The target is the Bacillaceae cell division protein DivIVA, possibly just one domain of it: MKYFTVEEANQLLPVIIRELEALQQLQLSFVKFYDQLEKLRLSDNPPDEDFFVLESKLDFMEMEAQSYIHNIHAFGAELKDIHAGLVDFPAMIENEEVLLCWRQGEPAITHYHGIEEGYTNRKSLEN

The starting binder is an antibody Fv: VH: QVQLVQSGAEVKKPGASVKVSCKAFGYTFTSFYIHWVRQAPGQGLEWVGWINPNSGDTNYAQKFQGRVTMTRDTSISTAYMELSRLRSDDTAVYYCARSRSLFLPMDIWGQGTMVTVSS VL: DIQMTQSPSSVSASVGDRVTIACRASESIGEALNWYQQRPGKAPQLLIYAASKLQSGVPSRFSGSGSGTDFTLTINSLQPEDFATYYCQQDPYFNSTFGGGTKLEIK

A model of the two together, with the target as the first chain:
């Protein structure tokens, strides 16, 4: 496990943001193709080709989503919520293990929380 | 037709483990995540975690981390949830449900398995 | 750690009534909200996904709306089979969370 300084985690934010945005963009595509697949399932004798194409698109998009998640985790960050854009970074503050807490839209990391806590309990890094 | 069929009710003592099965019918088992959701008597729904049956990857709610293990056997299209070190507040109906992906709902649910932990 | 708050916790209504149920997320979730119906003694069933899209086979008297943090489920012209408990849910990936439920009872 890697422990981050605030500066190290902040330097990763541009890369984390790219992966997270790519992951979020897939959500609209998943809903679109799921809706098409459900309509196809309800039709009588759906063409095998159409069903195969839609299932293959969903399989490929799932693999893409897993790749983006993997990339975020490979940097040592912890993706906590895709839709709200919550990412934690393991850190040590005063010899205590904590999580630096970033929410998408924040220009830098300014908060942290304990390992057993979450976003709603986060504390400011500033005095 | 598409369905998920779960194993029968279990009665356990505190400290024991329980393993619930969920067998899939009528669809490609490895193309859908299997979620486990529990419901204590008179209470709401509580998500426990999911397994990706294709890869075997799992994700557990923090509350259950260290006590739950989700597995599957793709040769018989069956998912399993094992909960260890049972407590009386683990008494609930445990449901399995499928979802096509990370961003899609649980569209088909199993019938539920009652697990009773009596002290 | 997104929390889903439903209101009311219960409502009494008559056949033919229009009912609206609210769900609030503690953080914005876009349209990533689902609604489920659970009849007594039965497993939940999917009603609505992506905030407003009806699952196949669900009657058109059900509708969903909202985005961000505030969502509603509306049932027009209640039928006897609609008396059940309704749950909202954030999409089921890393932090899937259900609302506390709204029980719809016959008056």
């Amino acid at each position: 496990m890697k422990y981050f300084t605030v500066e190290e985690a902040n330097q990763l934010l541009p890369v984390i943001i790219r992966e997270l945005e790519a992951l979020q963009q897939l959500q609209l595509s998943f809903v679109k193709f799921y809706d098409q697949l459900e309509k196809l399932r309800l039709s009588d004798n759906p063409p095998d080709e159409d069903f195969f194409v839609l299932e293959s698109k969903l399989d490929f998009m799932e693999m893409e989503a897993q790749s983006y998640i993997h990339n975020i985790h490979a940097f040592g960050a912890e993706l906590k919520d895709i839709h709200a854009g919550l990412v934690d970074f393991p850190a040590m503050i005063e010899n205590e293990e904590v999580l630096l807490c970033w929410r998408q839209g924040e220009p830098a990391i300014t908060h942290y929380h304990g390992i057993e806590e979450g976003y709603t309990n986060r504390k400011s890094l500033e005095n | 037709q598409v369905q998920l069929v779960q194993s029968g009710a279990e009665v356990k003592k505190p400290g024991a483990s329980v393993k619930v099965s969920c067998k899939a019918f009528g669809y490609t088992f490895t193309s859908f995540y299997i979620h486990w959701v529990r419901q204590a008597p008179g209470q709401g729904l509580e998500w426990v975690g999911w397994i990706n049956p294709n890869s075997g990857d799992t994700n557990y709610a923090q509350k259950f981390q260290g006590r739950v293990t989700m597995t599957r056997d793709t040769s018989i299209s069956t998912a399993y949830m094992e909960l260890s070190r049972l407590r009386s507040d683990d008494t609930a109906v445990y449901y399995c449900a499928r979802s096509r992906s990370l961003f899609l709902p649980m569209d088909i649910w199993g019938q539920g398995t009652m697990v009773t932990v009596s002290s | 750690d997104i929390q889903m708050t439903q209101s009311p916790s219960s409502v009494s209504a008559s056949v033919g009534d229009r009912v609206t149920i609210a769900c609030r997320a503690s953080e914005s979730i876009g349209e990533a909200l689902n609604w489920y119906q659970q009849r007594p003694g039965k497993a939940p069933q999917l009603l609505i996904y992506a905030a407003s899209k009806l699952q196949s086979g669900v009657p058109s008297r059900f509708s969903g709306s909202g985005s961000g943090t505030d969502f509603t489920l509306t049932i027009n012209s209640l039928q006897p089979e609609d008396f059940a408990t309704y749950y909202c849910q954030q999409d089921p990936y890393f932090n899937s969370t259900f609302g506390g439920g709204t029980k719809l009872e016959i008056k």

The site spans target helices and neighbouring strands and loops. Heavy CDR-H3 lies against the helical surface around target F30, bordered by the acidic E55, D59 and E62. The light chain extends from target V31 and Y34 to the stretch around I82 and on to R103 and Y119. Residues are numbered sequentially along each chain. All structures and changes in binding described here are computed, and none has been confirmed by measurement.

## Trial 1: heavy R100L

Heavy R100L is predicted to destabilize the starting complex greatly. This CDR-H3 arginine forms salt bridges with target E55 and D59 and a hydrogen bond to the E55 backbone. Leucine retains only the packing against target L58, suggesting that the positive charge matters at this acidic patch. Arginine stays.

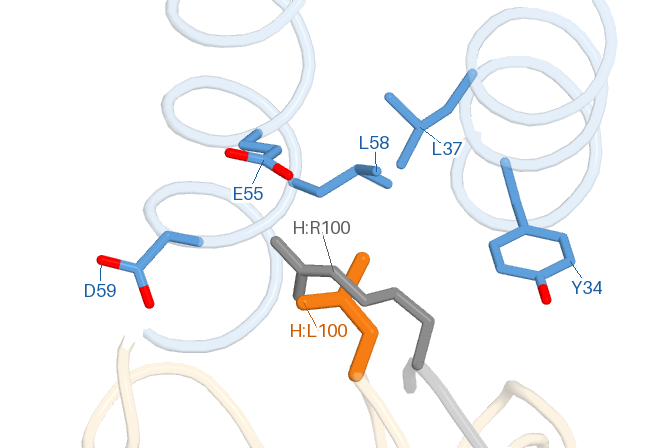
Heavy R100L, with the old side chain in gray, the new one in orange, and target residues including E55, L58 and D59 in blue. The close-ups each come from a single predicted structure, whose polar contacts are dashed; only those that persist from model to model count as bonds in the text.

## Trial 2: heavy L102R/F103S

With heavy L102R/F103S, predicted affinity falls sharply. In the starting CDR-H3, L102 grazes target E62, while F103 nestles among target L23, Q27, F30 and I82. The variant cannot be placed reliably, so its contacts are unknown. Losing hydrophobic bulk is a plausible cause, but neither substitution can be blamed alone, and both are dropped.

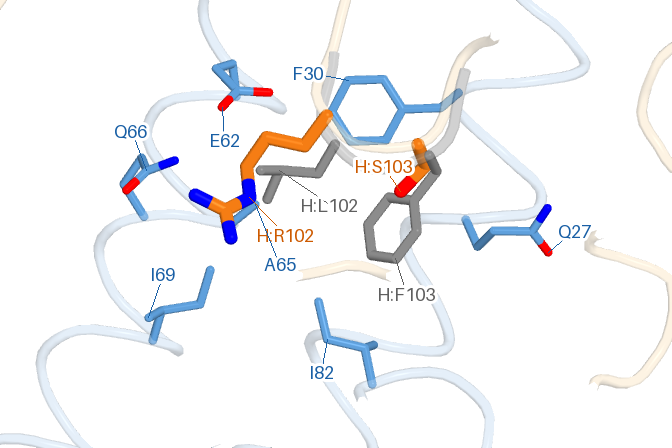
Heavy L102R/F103S, laid onto the earlier design's pose, near target Q27, F30, E62 and I82.

## Trial 3: heavy Y33H/light I29Y

Heavy Y33H/light I29Y is predicted to be harmless, with no clear gain. In CDR-H1, histidine loses the tyrosine's hydrogen bonds to target E62 and Q66. In CDR-L1, the new tyrosine turns a marginal contact with target H83 into packing and a backbone hydrogen bond. These effects may cancel, or both may be small. The starting design stands.

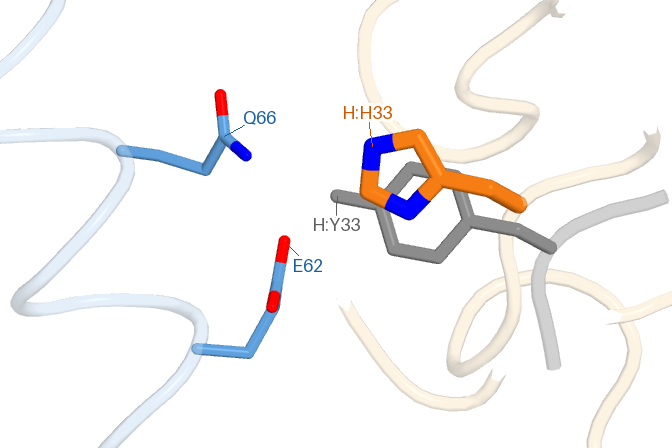
Heavy Y33H beside target E62 and Q66.

## Trial 4: heavy L102I/light I29V

Predicted affinity rises with heavy L102I/light I29V. Where the leucine hardly reaches target E62, heavy I102 makes a backbone hydrogen bond to it and rests against both E62 and A65. Light position 29 only brushes target H83 either way. Isoleucine's branching near the backbone may seat CDR-H3 better, although the pairing leaves the credit uncertain. Both substitutions are carried forward.

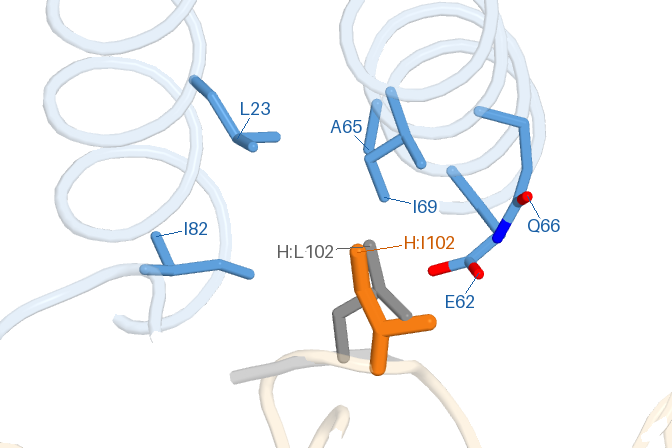
Heavy L102I near target E62, A65, Q66 and I69.

## Trial 5: heavy I102K

Against the best design so far, heavy I102K is predicted to be very harmful. Lysine gains a salt bridge with target E62 but gives up the backbone hydrogen bond and the packing against E62 and A65. A close nonpolar fit appears to be worth more here than a complementary charge, so isoleucine is kept.

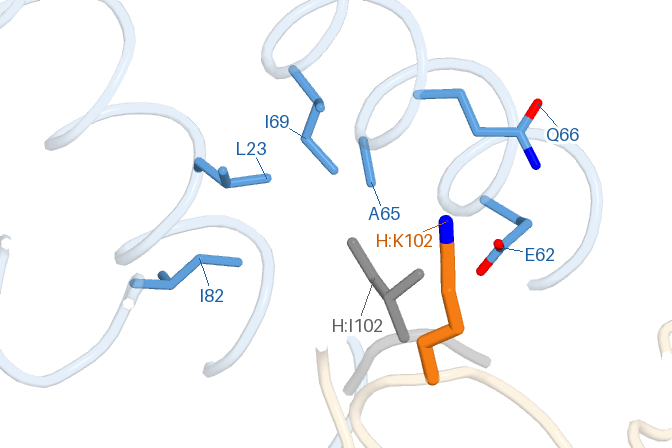
Heavy I102K with target E62, A65 and their neighbours.

## Trial 6: heavy Y33T

Heavy Y33T leaves predicted affinity about level. The shorter threonine makes no lasting contact with the target, forfeiting the hydrogen bonds to E62 and Q66. Such bonds may contribute little overall, since polar groups can also bond with water. The substitution is not adopted.

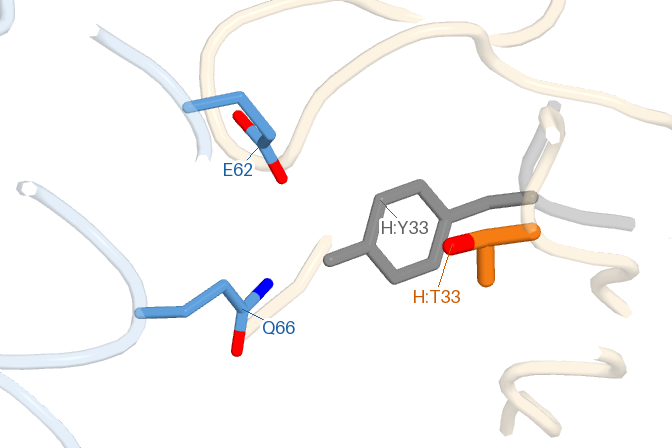
Heavy Y33T opposite target E62 and Q66.

## Trial 7: light Q90N

Light Q90N, in CDR-L3, is predicted to destabilize the complex. Glutamine hydrogen-bonds to target D81, whereas asparagine has no consistent partner on the target. It carries the same amide on a side chain one carbon shorter, so reach is the likely problem. Glutamine remains.

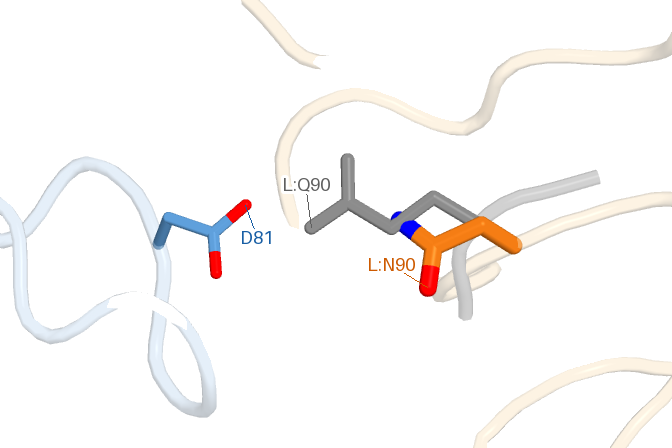
Light Q90N near target D81.

## Trial 8: heavy N54D/light K53Y

The pair heavy N54D/light K53Y is predicted to stabilize the complex. In CDR-L2, tyrosine lies against target V31 and D35 as lysine does, but without the salt bridge to D35, and light A50 gains contact with V31. A broad ring may cover this partly nonpolar surface better. Heavy position 54, in CDR-H2, has no stable target contact in either form, though an indirect contribution is possible. Both join the best design so far.

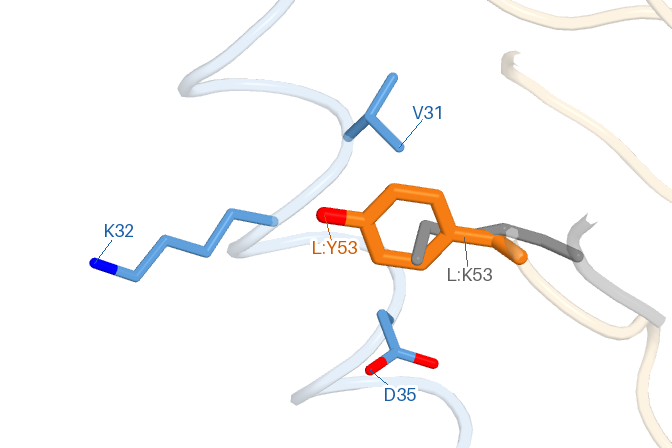
Light K53Y beside target V31, K32 and D35.

## Trial 9: heavy F103L

Heavy F103L is predicted to be roughly neutral. Leucine keeps the contacts with target L26, Q27 and F30, and exchanges those with L23 and A65 for I82. This patch seems to accept a sizeable hydrophobic side chain whether or not it is aromatic. With no clear gain, phenylalanine stays.

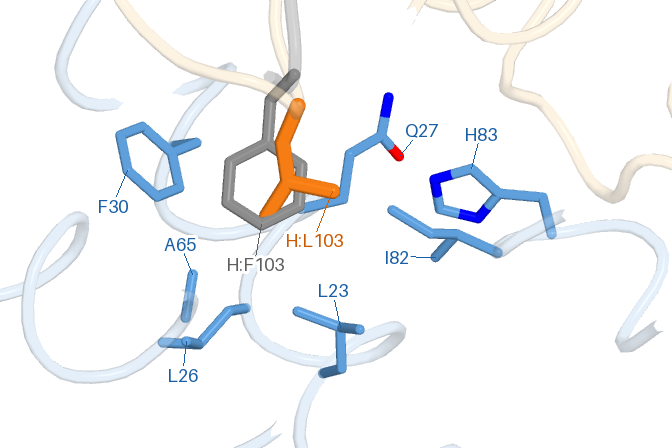
Heavy F103L among target L23, L26, Q27, F30, A65 and I82.

## Trial 10: light G30L

Light G30L is predicted to be helpful. Glycine, lacking a side chain, only skims target H83 from CDR-L1. Leucine reaches both Q24 and H83 on the target, probably filling unused space, while light Q90 and D91 pick up contacts with target D81. The substitution is carried forward.

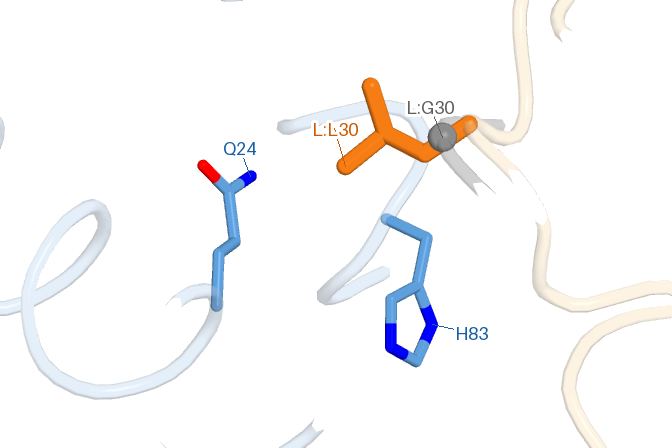
Light G30L with target Q24 and H83.

## Trial 11: heavy F103L/light Y53Q

Predicted affinity hardly moves with heavy F103L/light Y53Q. Leucine again fits against target L26, Q27, F30 and I82. Glutamine holds on to target V31 but loses D35, and light A50 lets go of V31. This tolerance suggests that a ring at light position 53 is not essential and may not explain trial 8. Neither substitution is retained.

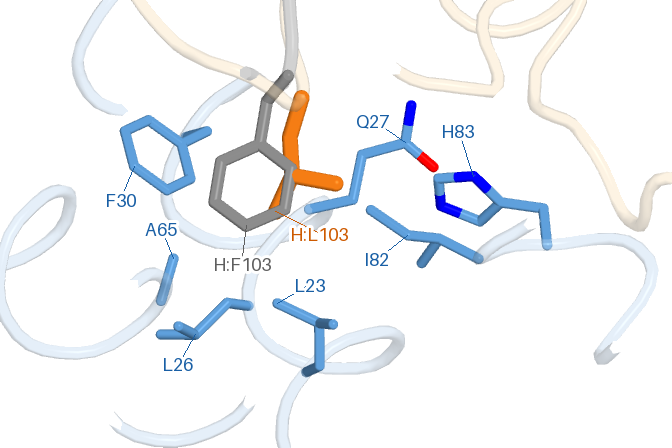
Heavy F103L near target L26, Q27, F30 and I82.

## Trial 12: light V29I/Y93I

Light V29I/Y93I is predicted to be harmful. Light position 29 remains at the fringe of target H83 and A84. In CDR-L3, Y93 hydrogen-bonds to target Q66, while isoleucine finds no lasting contact. That loss is the more visible explanation, but the pair also reverses part of trial 4, and the effects cannot be separated. Both are set aside.

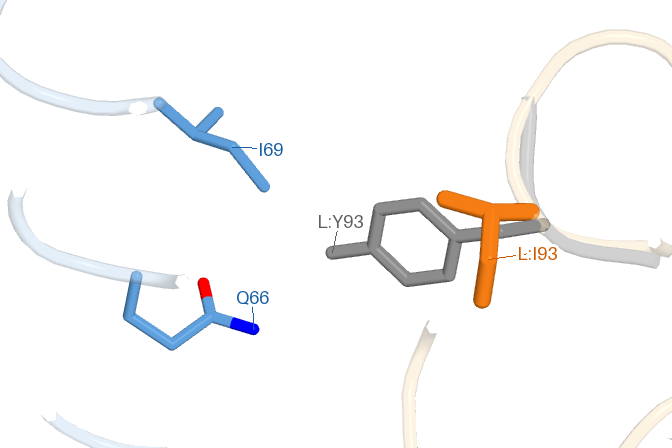
Light Y93I near target Q66 and I69.

## Trial 13: light D91N

Predicted affinity falls steeply with light D91N. The CDR-L3 aspartate sits against target D81 despite their like charges. Asparagine removes that apparent repulsion but also the contact, and only grazes target Q27 and H83. Heavy I102 loses its packing too, and heavy F103 parts from target A65. The aspartate, which stays, may help position the neighbouring loops, though its own target contacts do not explain so large an effect.

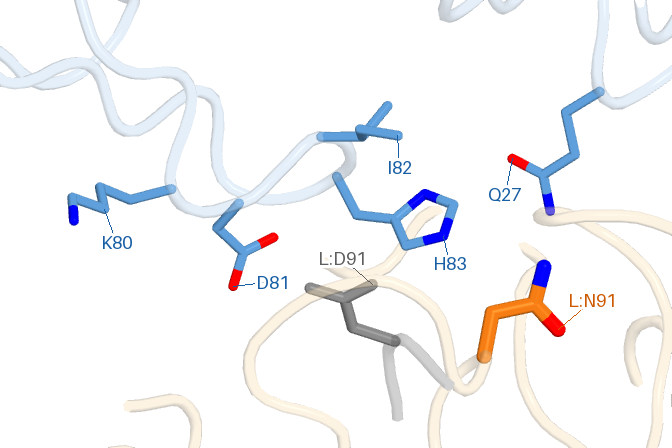
Light D91N with target Q27, D81 and H83.

## Trial 14: light D91F/F94H

Light D91F/F94H is predicted to destabilize the complex severely. Light F91 loses the contact with target D81 and scarcely meets H83. Light F94 covers target I69, L79, K80 and I82, whereas histidine packs only against K80 and hydrogen-bonds to the L79 backbone. Heavy I102 also loses its hold on target E62 and A65. Either substitution could be disturbing the fit, and neither is kept.

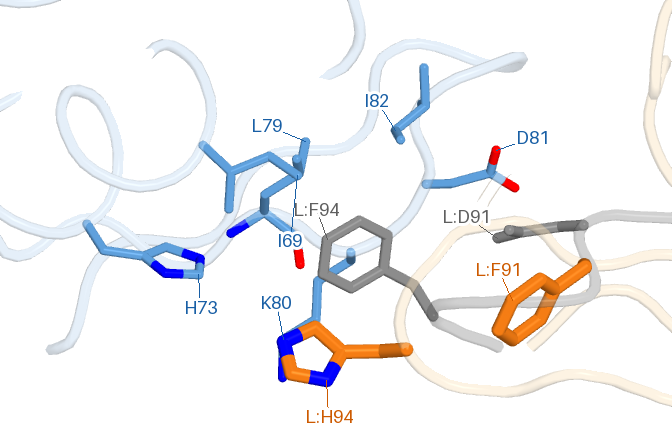
Light D91F/F94H beside target I69, L79, K80, D81 and I82.

## Trial 15: heavy Y33G/light F94Y

With heavy Y33G/light F94Y, predicted affinity falls. Glycine gives up the hydrogen bonds to target E62 and Q66. Light Y94 keeps target L79, K80 and I82 but loses I69, and heavy I102 again disengages. Since heavy Y33T is tolerated, the missing tyrosine bonds are unlikely to be the whole cause; glycine's flexibility or the added hydroxyl on light Y94 may matter. The pair is discarded.

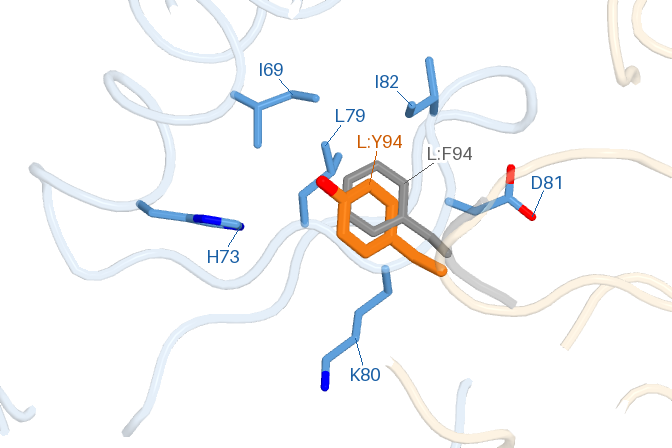
Light F94Y near target I69, L79, K80 and I82.

## Trial 16: light E27I

Light E27I is predicted to make little difference. The CDR-L1 glutamate forms a salt bridge with target R103 and a hydrogen bond to Y119. Isoleucine can form neither, but still leans on both residues and adds target A84 and L86. Wider nonpolar contact plausibly offsets the lost polar bonds. Glutamate is retained.

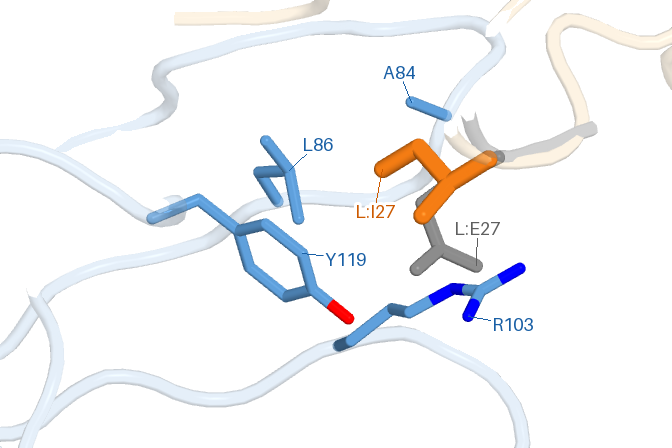
Light E27I among target A84, L86, R103 and Y119.

## The resulting design

The best design overall comes from trial 10. It carries heavy N54D/L102I and light I29V/G30L/K53Y, and its predicted affinity is far above that of the start.

Its sequence is: VH: QVQLVQSGAEVKKPGASVKVSCKAFGYTFTSFYIHWVRQAPGQGLEWVGWINPDSGDTNYAQKFQGRVTMTRDTSISTAYMELSRLRSDDTAVYYCARSRSIFLPMDIWGQGTMVTVSS VL: DIQMTQSPSSVSASVGDRVTIACRASESVLEALNWYQQRPGKAPQLLIYAASYLQSGVPSRFSGSGSGTDFTLTINSLQPEDFATYYCQQDPYFNSTFGGGTKLEIK

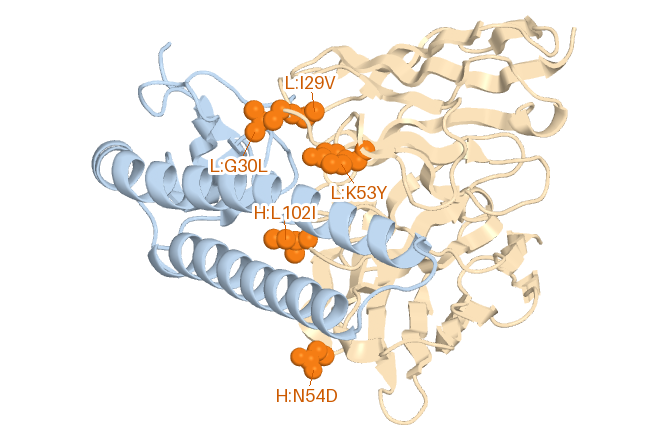
The whole final complex, with the target in pale blue, the binder in pale orange, and side chains that differ from the start as orange spheres.

## What the target wants

In heavy CDR-H3, the predictions favor a positive charge next to a hydrophobic tip: arginine at 100 for target E55 and D59, isoleucine at 102 against target E62 and A65, and phenylalanine or leucine at 103 for the patch around target F30.

On the light chain, they favor leucine at 30 to reach target Q24 and H83, and glutamine at 90 and aspartate at 91 beside target D81. Light Y93 and F94 also seem worth keeping, though that evidence comes from paired substitutions, as does the support for heavy D54 and light V29 and Y53. Heavy position 33 and light positions 27 and 53 appear to allow some variety.

The predictions argue against removing the heavy R100 charge, making the CDR-H3 tip polar, or shortening light Q90. They also caution against choosing by charge alone: adding a salt bridge at heavy 102 and relieving a like-charge pair at light 91 both cost packing and sharply lower predicted affinity.